The target is carbon monoxide dehydrogenase, possibly just one domain of it.

Target sequence: MRATLRSIWREKLTYGRFRGADSRRLRKGDCFVKVDGSYTFNTDRETVWNALLSPDVLSGCIPGSEKFVSTGPESYDIAMRIKIAAMTGNYTGKITIRNRVDLQSYTMIVEGTGRSGTVRGEGDFTFTETNGVTTVNIVGDARVSGVIARVGQRLLGSASKMLMNQFFDCLKSKVEA

Starting minibinder: NNNKKKMGEVISYIFFGTLVIAIELAEIYKKNGGDPKKTAKDFEKVFKKPTKELEKVLKELED

The predicted pose of the binder on its target:
């Protein structure tokens, strides 16, 4: 019960802050998406870490990945180019890492922009290992603005979950024996 | 030790990629007039997995 009440309180508080006094940045057309997941790997945490340093992970599991370059301690410039049907989408952005505890947890902040809108997201990532099984837990949300927000809050949420699952399934296939 | 830290950042890129691709999915769905089958087919070239799961997700939007 108490965990449920705290979760509801935290969600309402967070939602209110996004729509606070300076709402001009958060006008109509914004879409809020929860991106939560839990993913297991039948291997130890160090093996997951080492296998995921390969460029093959990015190119093999994330279509359109173009750039992932360190710009300082815990910050990165990123870019994607996505071709779907006859349309090309170019997105650029930044990832910032906060509150890192090596091999255990961190907070990620992402900001990006492209032809179809902007993205701002925050996620808490935790990594645990028990009996040779590594679990990655993700609790995240994002704000998406632009043309697609009116069409897509339910679509964006459902598609985000499906895509996260697919990307982590791909990742799992690359790191498990 | 620095390589181990970079691993977490790749997973962070997956989070970003998910959002970007979901945005593009929504855009194509709108361009296709809300057609789940056509939209899933357009996305088939992006994903290596079958598109039936995507079509199901799109159909659940009360078309």
């Amino acid at each position: 019960m108490r965990a449920t009440l705290r979760s509801i309180w935290r969600e309402k508080l967070t939602y209110g802050r996004f729509r606070g006094a300076d709402s001009r940045r958060l006008r109509k057309g914004d879409c809020f998406v929860k991106v939560d997941g839990s993913y297991t790997f039948n291997t130890d945490r160090e093996t997951v870490w080492n296998a995921l340093l390969s460029p093959d992970v990015l190119s093999g599991c994330i279509p359109g990945s173009e750039k992932f370059v360190s710009t300082g301690p815990e910050s990165y410039d990123i870019a994607m180019r996505i071709k779907i049907a006859a349309m090309t989408g170019n997105y650029t952005g930044k990832i910032t890492i906060r509150n890192r505890v090596d091999l255990q947890s961190y907070t990620m902040i992402v900001e990006g922009t492209g032809r179809s809108g902007t993205v701002r997201g925050e996620g808490d990532f935790t990594f645990t290992e028990t009996n040779g099984v590594t679990t990655v837990n993700i609790v995240g949300d994002a704000r998406v603005s632009g043309v697609i927000a009116r069409v897509g809050q339910r679509l964006l949420g459902s598609a985000s979950k499906m895509l996260m699952n697919q990307f982590f399934d791909c990742l799992k296939s690359k790191v498990e024996a | 030790n620095n390589n181990k830290k970079k691993m977490g950042e790749v997973i962070s890129y997956i989070f970003f990629g998910t959002l970007v691709i979901a945005i593009e999915l929504a855009e194509i769905y709108k361009k296709n007039g809300g057609d789940p089958k056509k939209t899933a087919k357009d996305f088939e070239k992006v994903f290596k997995k079958p598109t039936k799961e995507l079509e199901k997700v799109l159909k659940e939007l009360e078309d």

Every structure and outcome here is a computed prediction, and none has been confirmed by experiment.

## Step 1

Problem: Do the binder changes K5M and E53K reduce predicted binding?

Solution: No, it holds about level. Binder K5, in the opening loop, rests against target R100, whereas M5 finds no steady partner. In helix 3, position 53 touches target M162 with either charge. The starting design remains the running best.

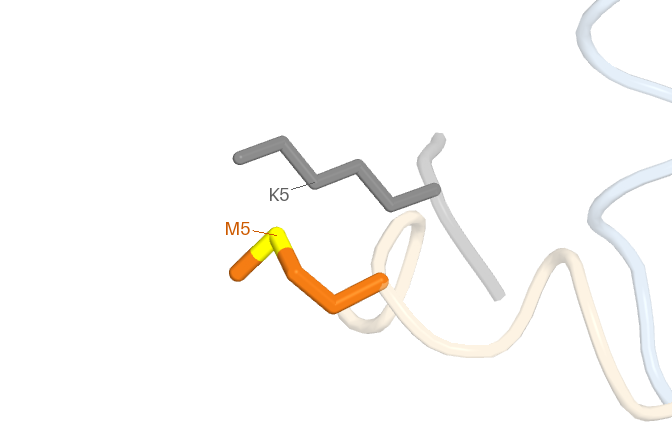
K5M, with the old binder overlaid on the new pose and no target residue near enough to draw; close-ups show old side chains gray, new ones orange and target residues blue. Dashes in these pictures mark polar contacts in a single prediction; the text counts only contacts that most of the models share.

## Step 2

Problem: How would predicted binding shift with G8Q, E9V and E27L, all in helix 1?

Solution: It would likely weaken, so the changes are dropped. The backbone of binder G8 hydrogen-bonds to target Y106, E9 hydrogen-bonds to target Y76, and E27 touches target I148. The variant cannot be placed reliably. Crowding at position 8 or losing E9's polar group might be responsible.

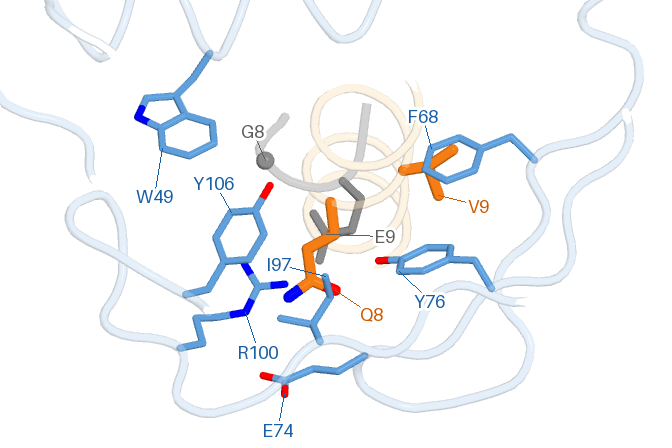
E9V and G8Q, overlaid on the earlier pose near target Y76, R100 and Y106.

## Step 3

Problem: Do M7P, I11L and V20M, in helix 1, weaken or strengthen predicted binding?

Solution: They strengthen it greatly, giving a new running best. P7 keeps methionine's contacts with target W49, L52 and L53, and proline often suits the start of a helix. L11 stays among target L52, F125, F127 and F168. M20 gives up target M80, keeps Y91 and reaches G112, T113 and V119. Better filling of this hydrophobic surface is plausible, but no single change can be credited.

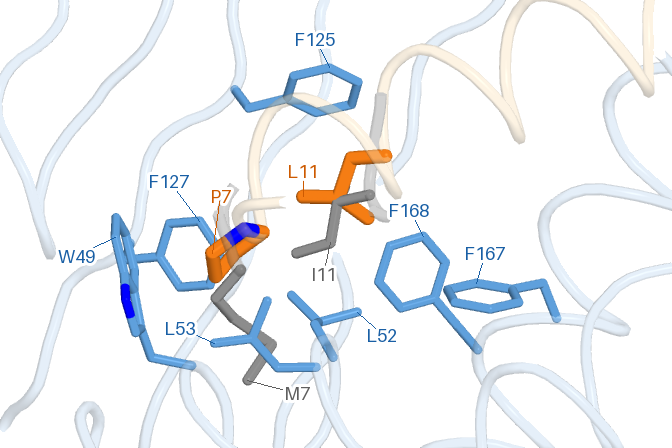
I11L and M7P beside target W49, L52, L53, F125, F127 and F168.

## Step 4

Problem: Do the loop changes K49A and D63N reduce predicted binding?

Solution: Yes, sharply, and neither is kept. Binder K49 forms a salt bridge with target D169, which alanine cannot replace. Terminal D63 has no steady partner, and N63 only grazes target R154. The lost charge pair is the likelier cause.

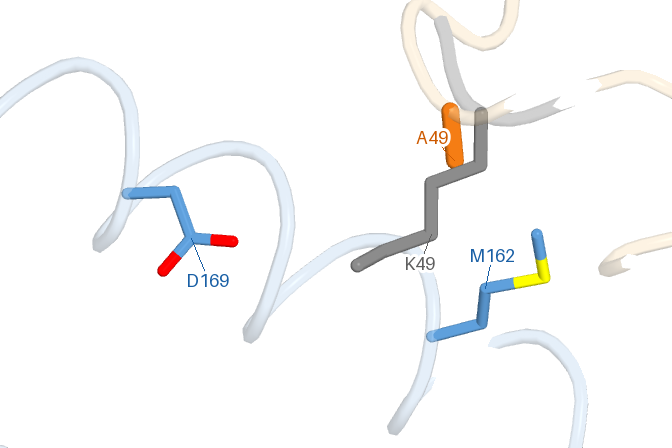
K49A near target M162 and D169.

## Step 5

Problem: How would predicted binding shift with A26S in helix 1?

Solution: It would likely weaken a great deal, so A26 stays. Both alanine and serine only brush target L155 and L156, and those contacts hardly explain the drop. A hydroxyl may be unwelcome in such nonpolar surroundings.

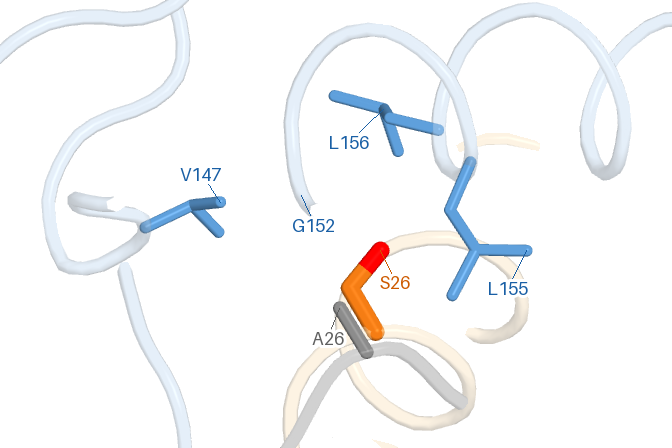
A26S near target V147, G152, L155 and L156.

## Step 6

Problem: Do F15S, K48R and L54H weaken or strengthen predicted binding?

Solution: They weaken it severely and are discarded. Binder F15, in helix 1, fills a pocket lined by target V35, M108 and V110. Loop residue K48 hydrogen-bonds to target G60 and Q166, and L54 in helix 3 meets target M162. No reliable pose emerges, perhaps because small, polar serine leaves the pocket empty.

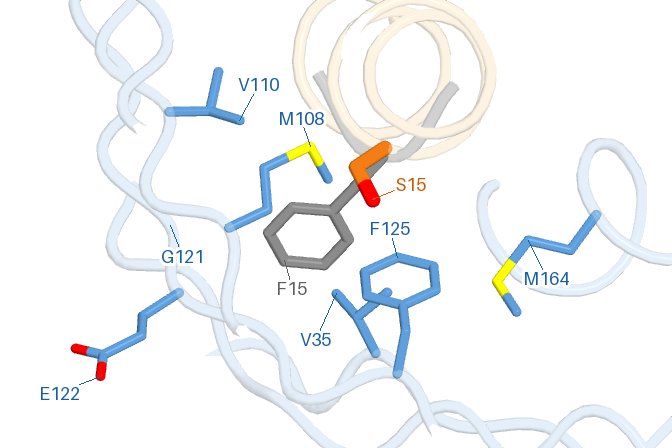
F15S among target V35, M108, V110 and F125.

## Step 7

Problem: Does F47Y, in the loop after helix 2, reduce predicted binding?

Solution: Yes, steeply, so F47 stays. Phenylalanine lies against target M162 and L163, while tyrosine makes no lasting contact here. The added hydroxyl seems a poor match for this greasy patch.

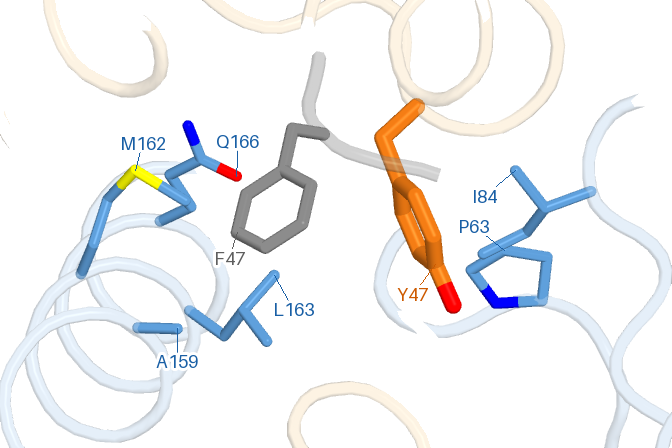
F47Y near target I84, M162, L163 and Q166.

## Step 8

Problem: How would predicted binding shift with K5S in the opening loop and F15S and E27Q in helix 1?

Solution: It would probably fall a long way, and the running best stands. There, binder K5 touches target L58 and F68, F15 occupies its pocket, and E27 meets target S116. The variant has no dependable pose. Sharing F15S with step 6 points toward that change without isolating it.

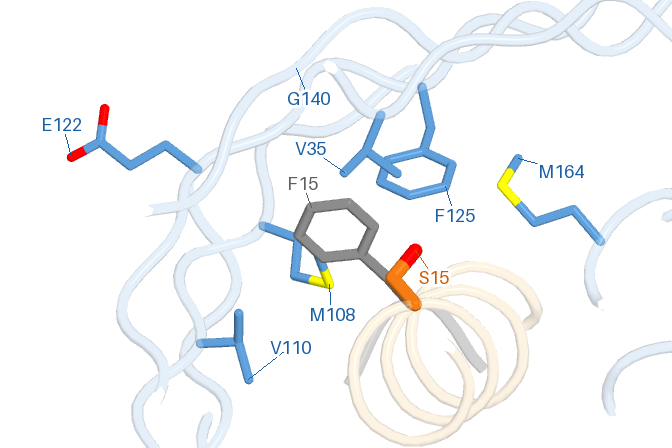
F15S beside target V35, M108, V110 and G140.

## Step 9

Problem: Do P7F in helix 1 and E53V in helix 3 weaken or strengthen predicted binding?

Solution: They weaken it heavily and are dropped. Binder P7 nestles against target W49, L52 and L53, while E53 only skims target M162. The variant's placement is uncertain. A rigid aromatic ring may not fit where proline and flexible methionine both do.

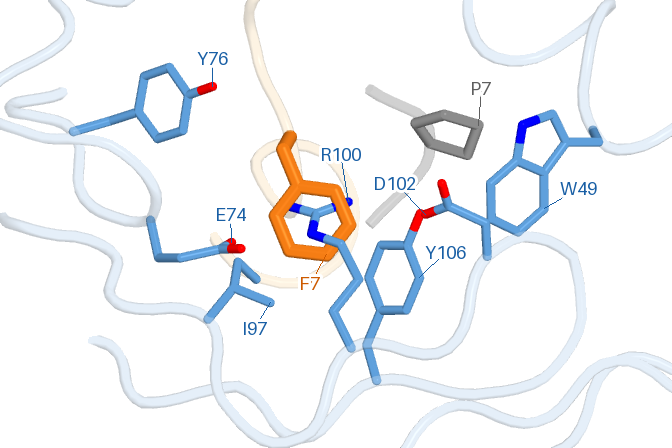
P7F, overlaid on the earlier pose near target W49, Y76, R100 and Y106.

## Step 10

Problem: Do I14V in helix 1 and L54R in helix 3 reduce predicted binding?

Solution: Yes, greatly, so neither is kept. Binder I14 contacts target I62, M164 and F167, and L54 contacts target M162. No trustworthy pose results. Valine may underfill its site, or arginine's charge may disrupt a nonpolar contact.

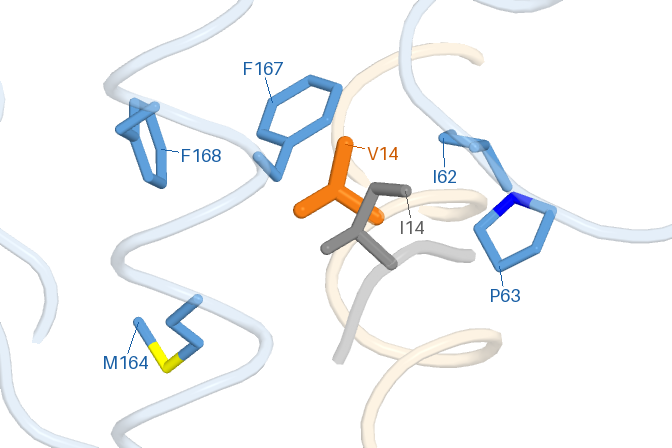
I14V among target I62, M164, F167 and F168.

## Step 11

Problem: How would predicted binding shift with E24F in helix 1 and K48Q in the loop after helix 2?

Solution: It would likely drop sharply, and both are discarded. Binder E24 hydrogen-bonds to target Y91 and S116 and forms a salt bridge with R115. F24 trades these for packing against target I82, M87 and their neighbours. Q48 loses lysine's hydrogen bonds to target G60 and Q166. The extra packing apparently cannot repay the polar losses.

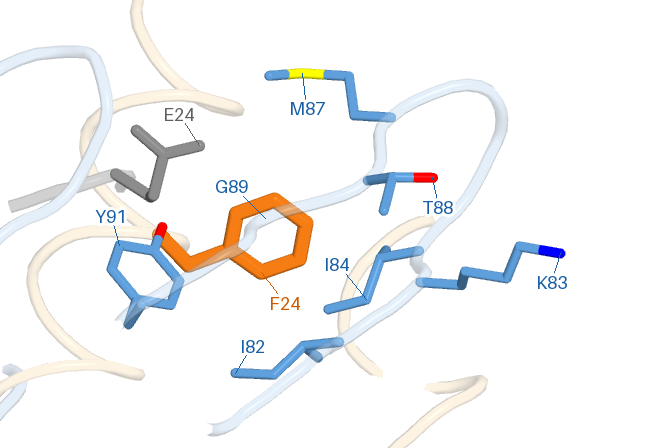
E24F beside target I82, I84, M87 and Y91.

## Step 12

Problem: Does L61A, in helix 3, weaken or strengthen predicted binding?

Solution: It strengthens it, and the variant becomes the running best. Alanine keeps leucine's contacts with target V151 and L155 but leaves R154. Elsewhere, binder F15 gains target E122 and binder K49 gains target M162, while some other contacts lapse. A smaller side chain may let the binder settle better, though the contacts give no clear reason.

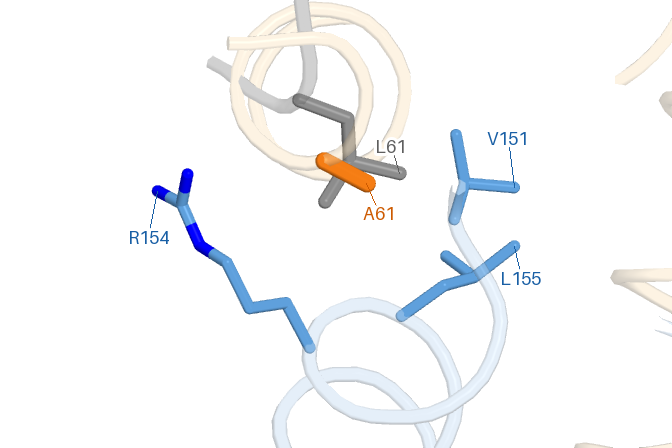
L61A beside target V151, R154 and L155.

## Step 13

Problem: Do E24K in helix 1 and the loop changes N2F and F47Y reduce predicted binding?

Solution: Yes, by a wide margin, and none is kept. The binder shifts position. K24 touches only target M87, losing glutamate's hydrogen bonds and salt bridge, and target R115 may repel it. Y47 moves from target M162 and L163 to I84 and Q166. Binder position 2 makes little contact either way. Since F47Y is costly alone, the share due to E24K is unclear.

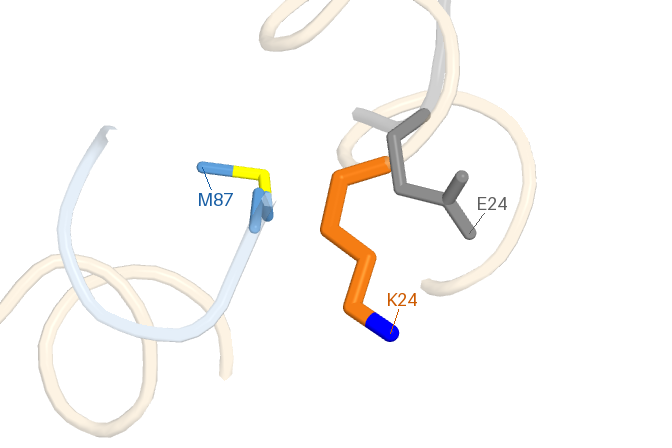
E24K near target M87, with the old binder overlaid on the new pose.

## Step 14

Problem: How would predicted binding shift with E9G in helix 1 and the loop change F47Y?

Solution: It would probably weaken greatly, leaving the running best unchanged. Glycine forfeits binder E9's hydrogen bond to target Y76 and salt bridge with target R100, and may loosen the helix. Y47 keeps target M162 but exchanges L163 for Q166. Again, F47Y could account for much of the loss.

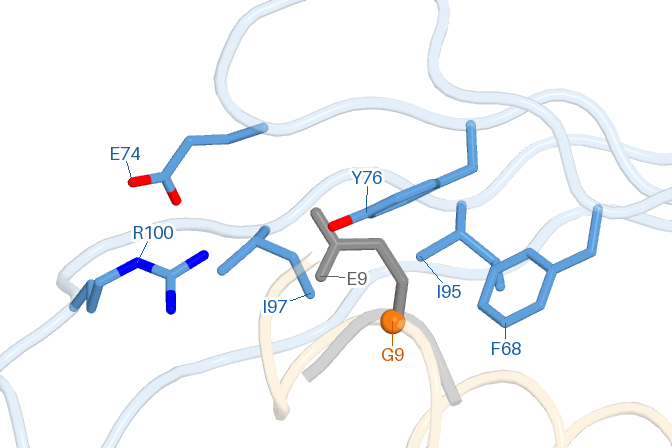
E9G near target F68, Y76, I95 and R100.

## Step 15

Problem: Do L25E and Y29M in helix 1, with F43Y in helix 2, weaken or strengthen predicted binding?

Solution: They weaken it substantially and are dropped. Binder L25 rests on target L155, Y29 grazes target V151 and L155, and F43 meets target I84. The variant cannot be docked with confidence. Adding a charge and a hydroxyl at these nonpolar contacts is a plausible cause.

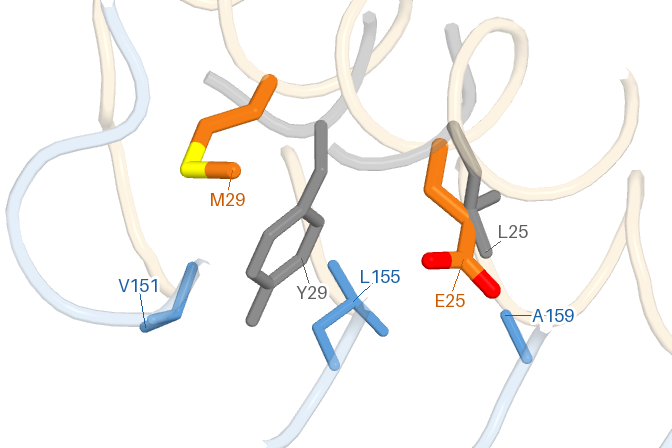
L25E and Y29M, overlaid on the earlier pose near target V151, L155 and A159.

## Step 16

Problem: Do I21F, F43T and E60R, in helices 1, 2 and 3 respectively, reduce predicted binding?

Solution: Yes, strongly, so all are discarded. F21 keeps isoleucine's contacts, including target M80, I82 and L163, and adds F167. The smaller T43 still touches target I84. R60 loses the backbone hydrogen bond to target R154 and brings a like charge near it. Repulsion or poorer packing could each contribute.

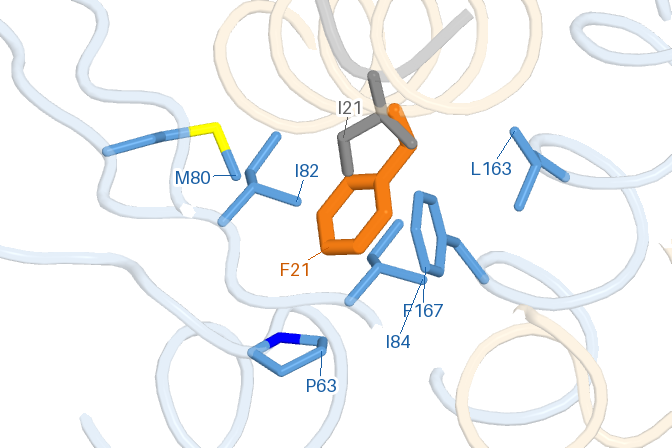
I21F among target P63, M80, I82, L163 and F167.

## Step 17

Problem: How would predicted binding shift with K5M in the opening loop and D42E in helix 2?

Solution: It would probably strengthen, making this the running best. Binder K5 touches only target F68, whereas M5 also reaches Y76 and I95, a patch suited to a nonpolar chain. E42 keeps aspartate's packing and backbone hydrogen bond with target A85. K5M finds no such footing in step 1, so its role may depend on the surrounding design, and D42E may contribute too.

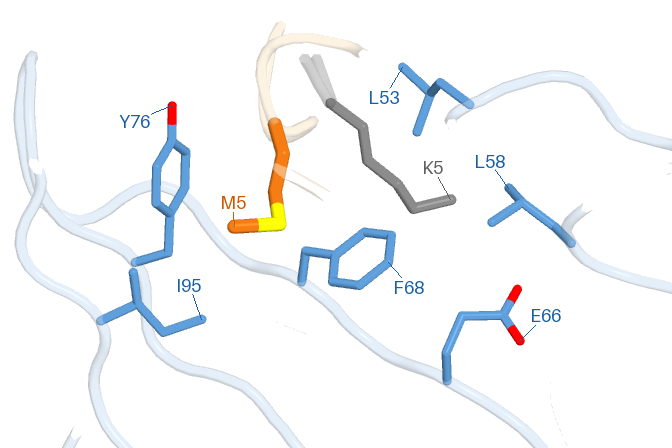
K5M beside target F68, Y76 and I95.

## Step 18

Problem: Do M5F in the opening loop and F15V in helix 1 weaken or strengthen predicted binding?

Solution: They weaken it greatly, and neither is kept. F5 retains target F68 and Y76 but loses I95. V15 still touches target V35, M108, F125 and M164, but no longer reaches V110, G121, G140 or D141. As with serine, the pocket seems underfilled, although position 15 is never changed alone.

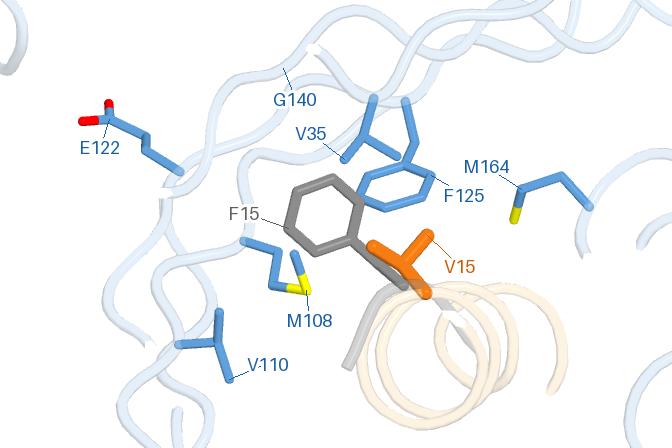
F15V among target V35, M108, V110, F125 and M164.

## The overall best

The design from step 17 carries K5M, M7P, I11L, V20M, D42E and L61A. It has a confidently modelled interface and is predicted to bind far better than the start.

Final sequence: NNNKMKPGEVLSYIFFGTLMIAIELAEIYKKNGGDPKKTAKEFEKVFKKPTKELEKVLKEAED

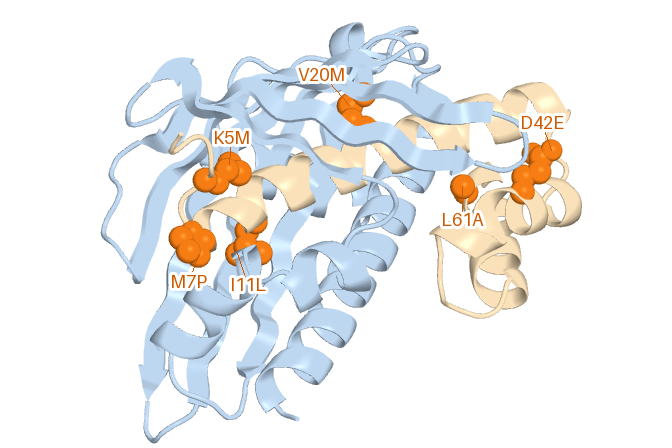
The final complex, with the target pale blue, the binder pale orange and the side chains that differ from the start as orange spheres.

## What this target wants

The predictions favor a binder whose first helix presents a largely hydrophobic face: compact P7, aliphatic L11, I14 and I21, a large ring at F15, and flexible M20, with M5 just ahead of the helix. Further along, they favor nonpolar F43 against target I84, F47 and L54 against target M162, and small alanines at binder positions 26 and 61.

They also favor keeping the charged anchors: binder E9 with target Y76 and R100, binder E24 with target Y91, R115 and S116, and binder K49 with target D169.

The clearest changes to avoid are the added hydroxyls of A26S and F47Y, each predicted to be costly alone. Shrinking F15, placing an aromatic ring at position 7, removing the charged anchors and putting charges on nonpolar contacts also look unfavorable, though that evidence comes from combined changes.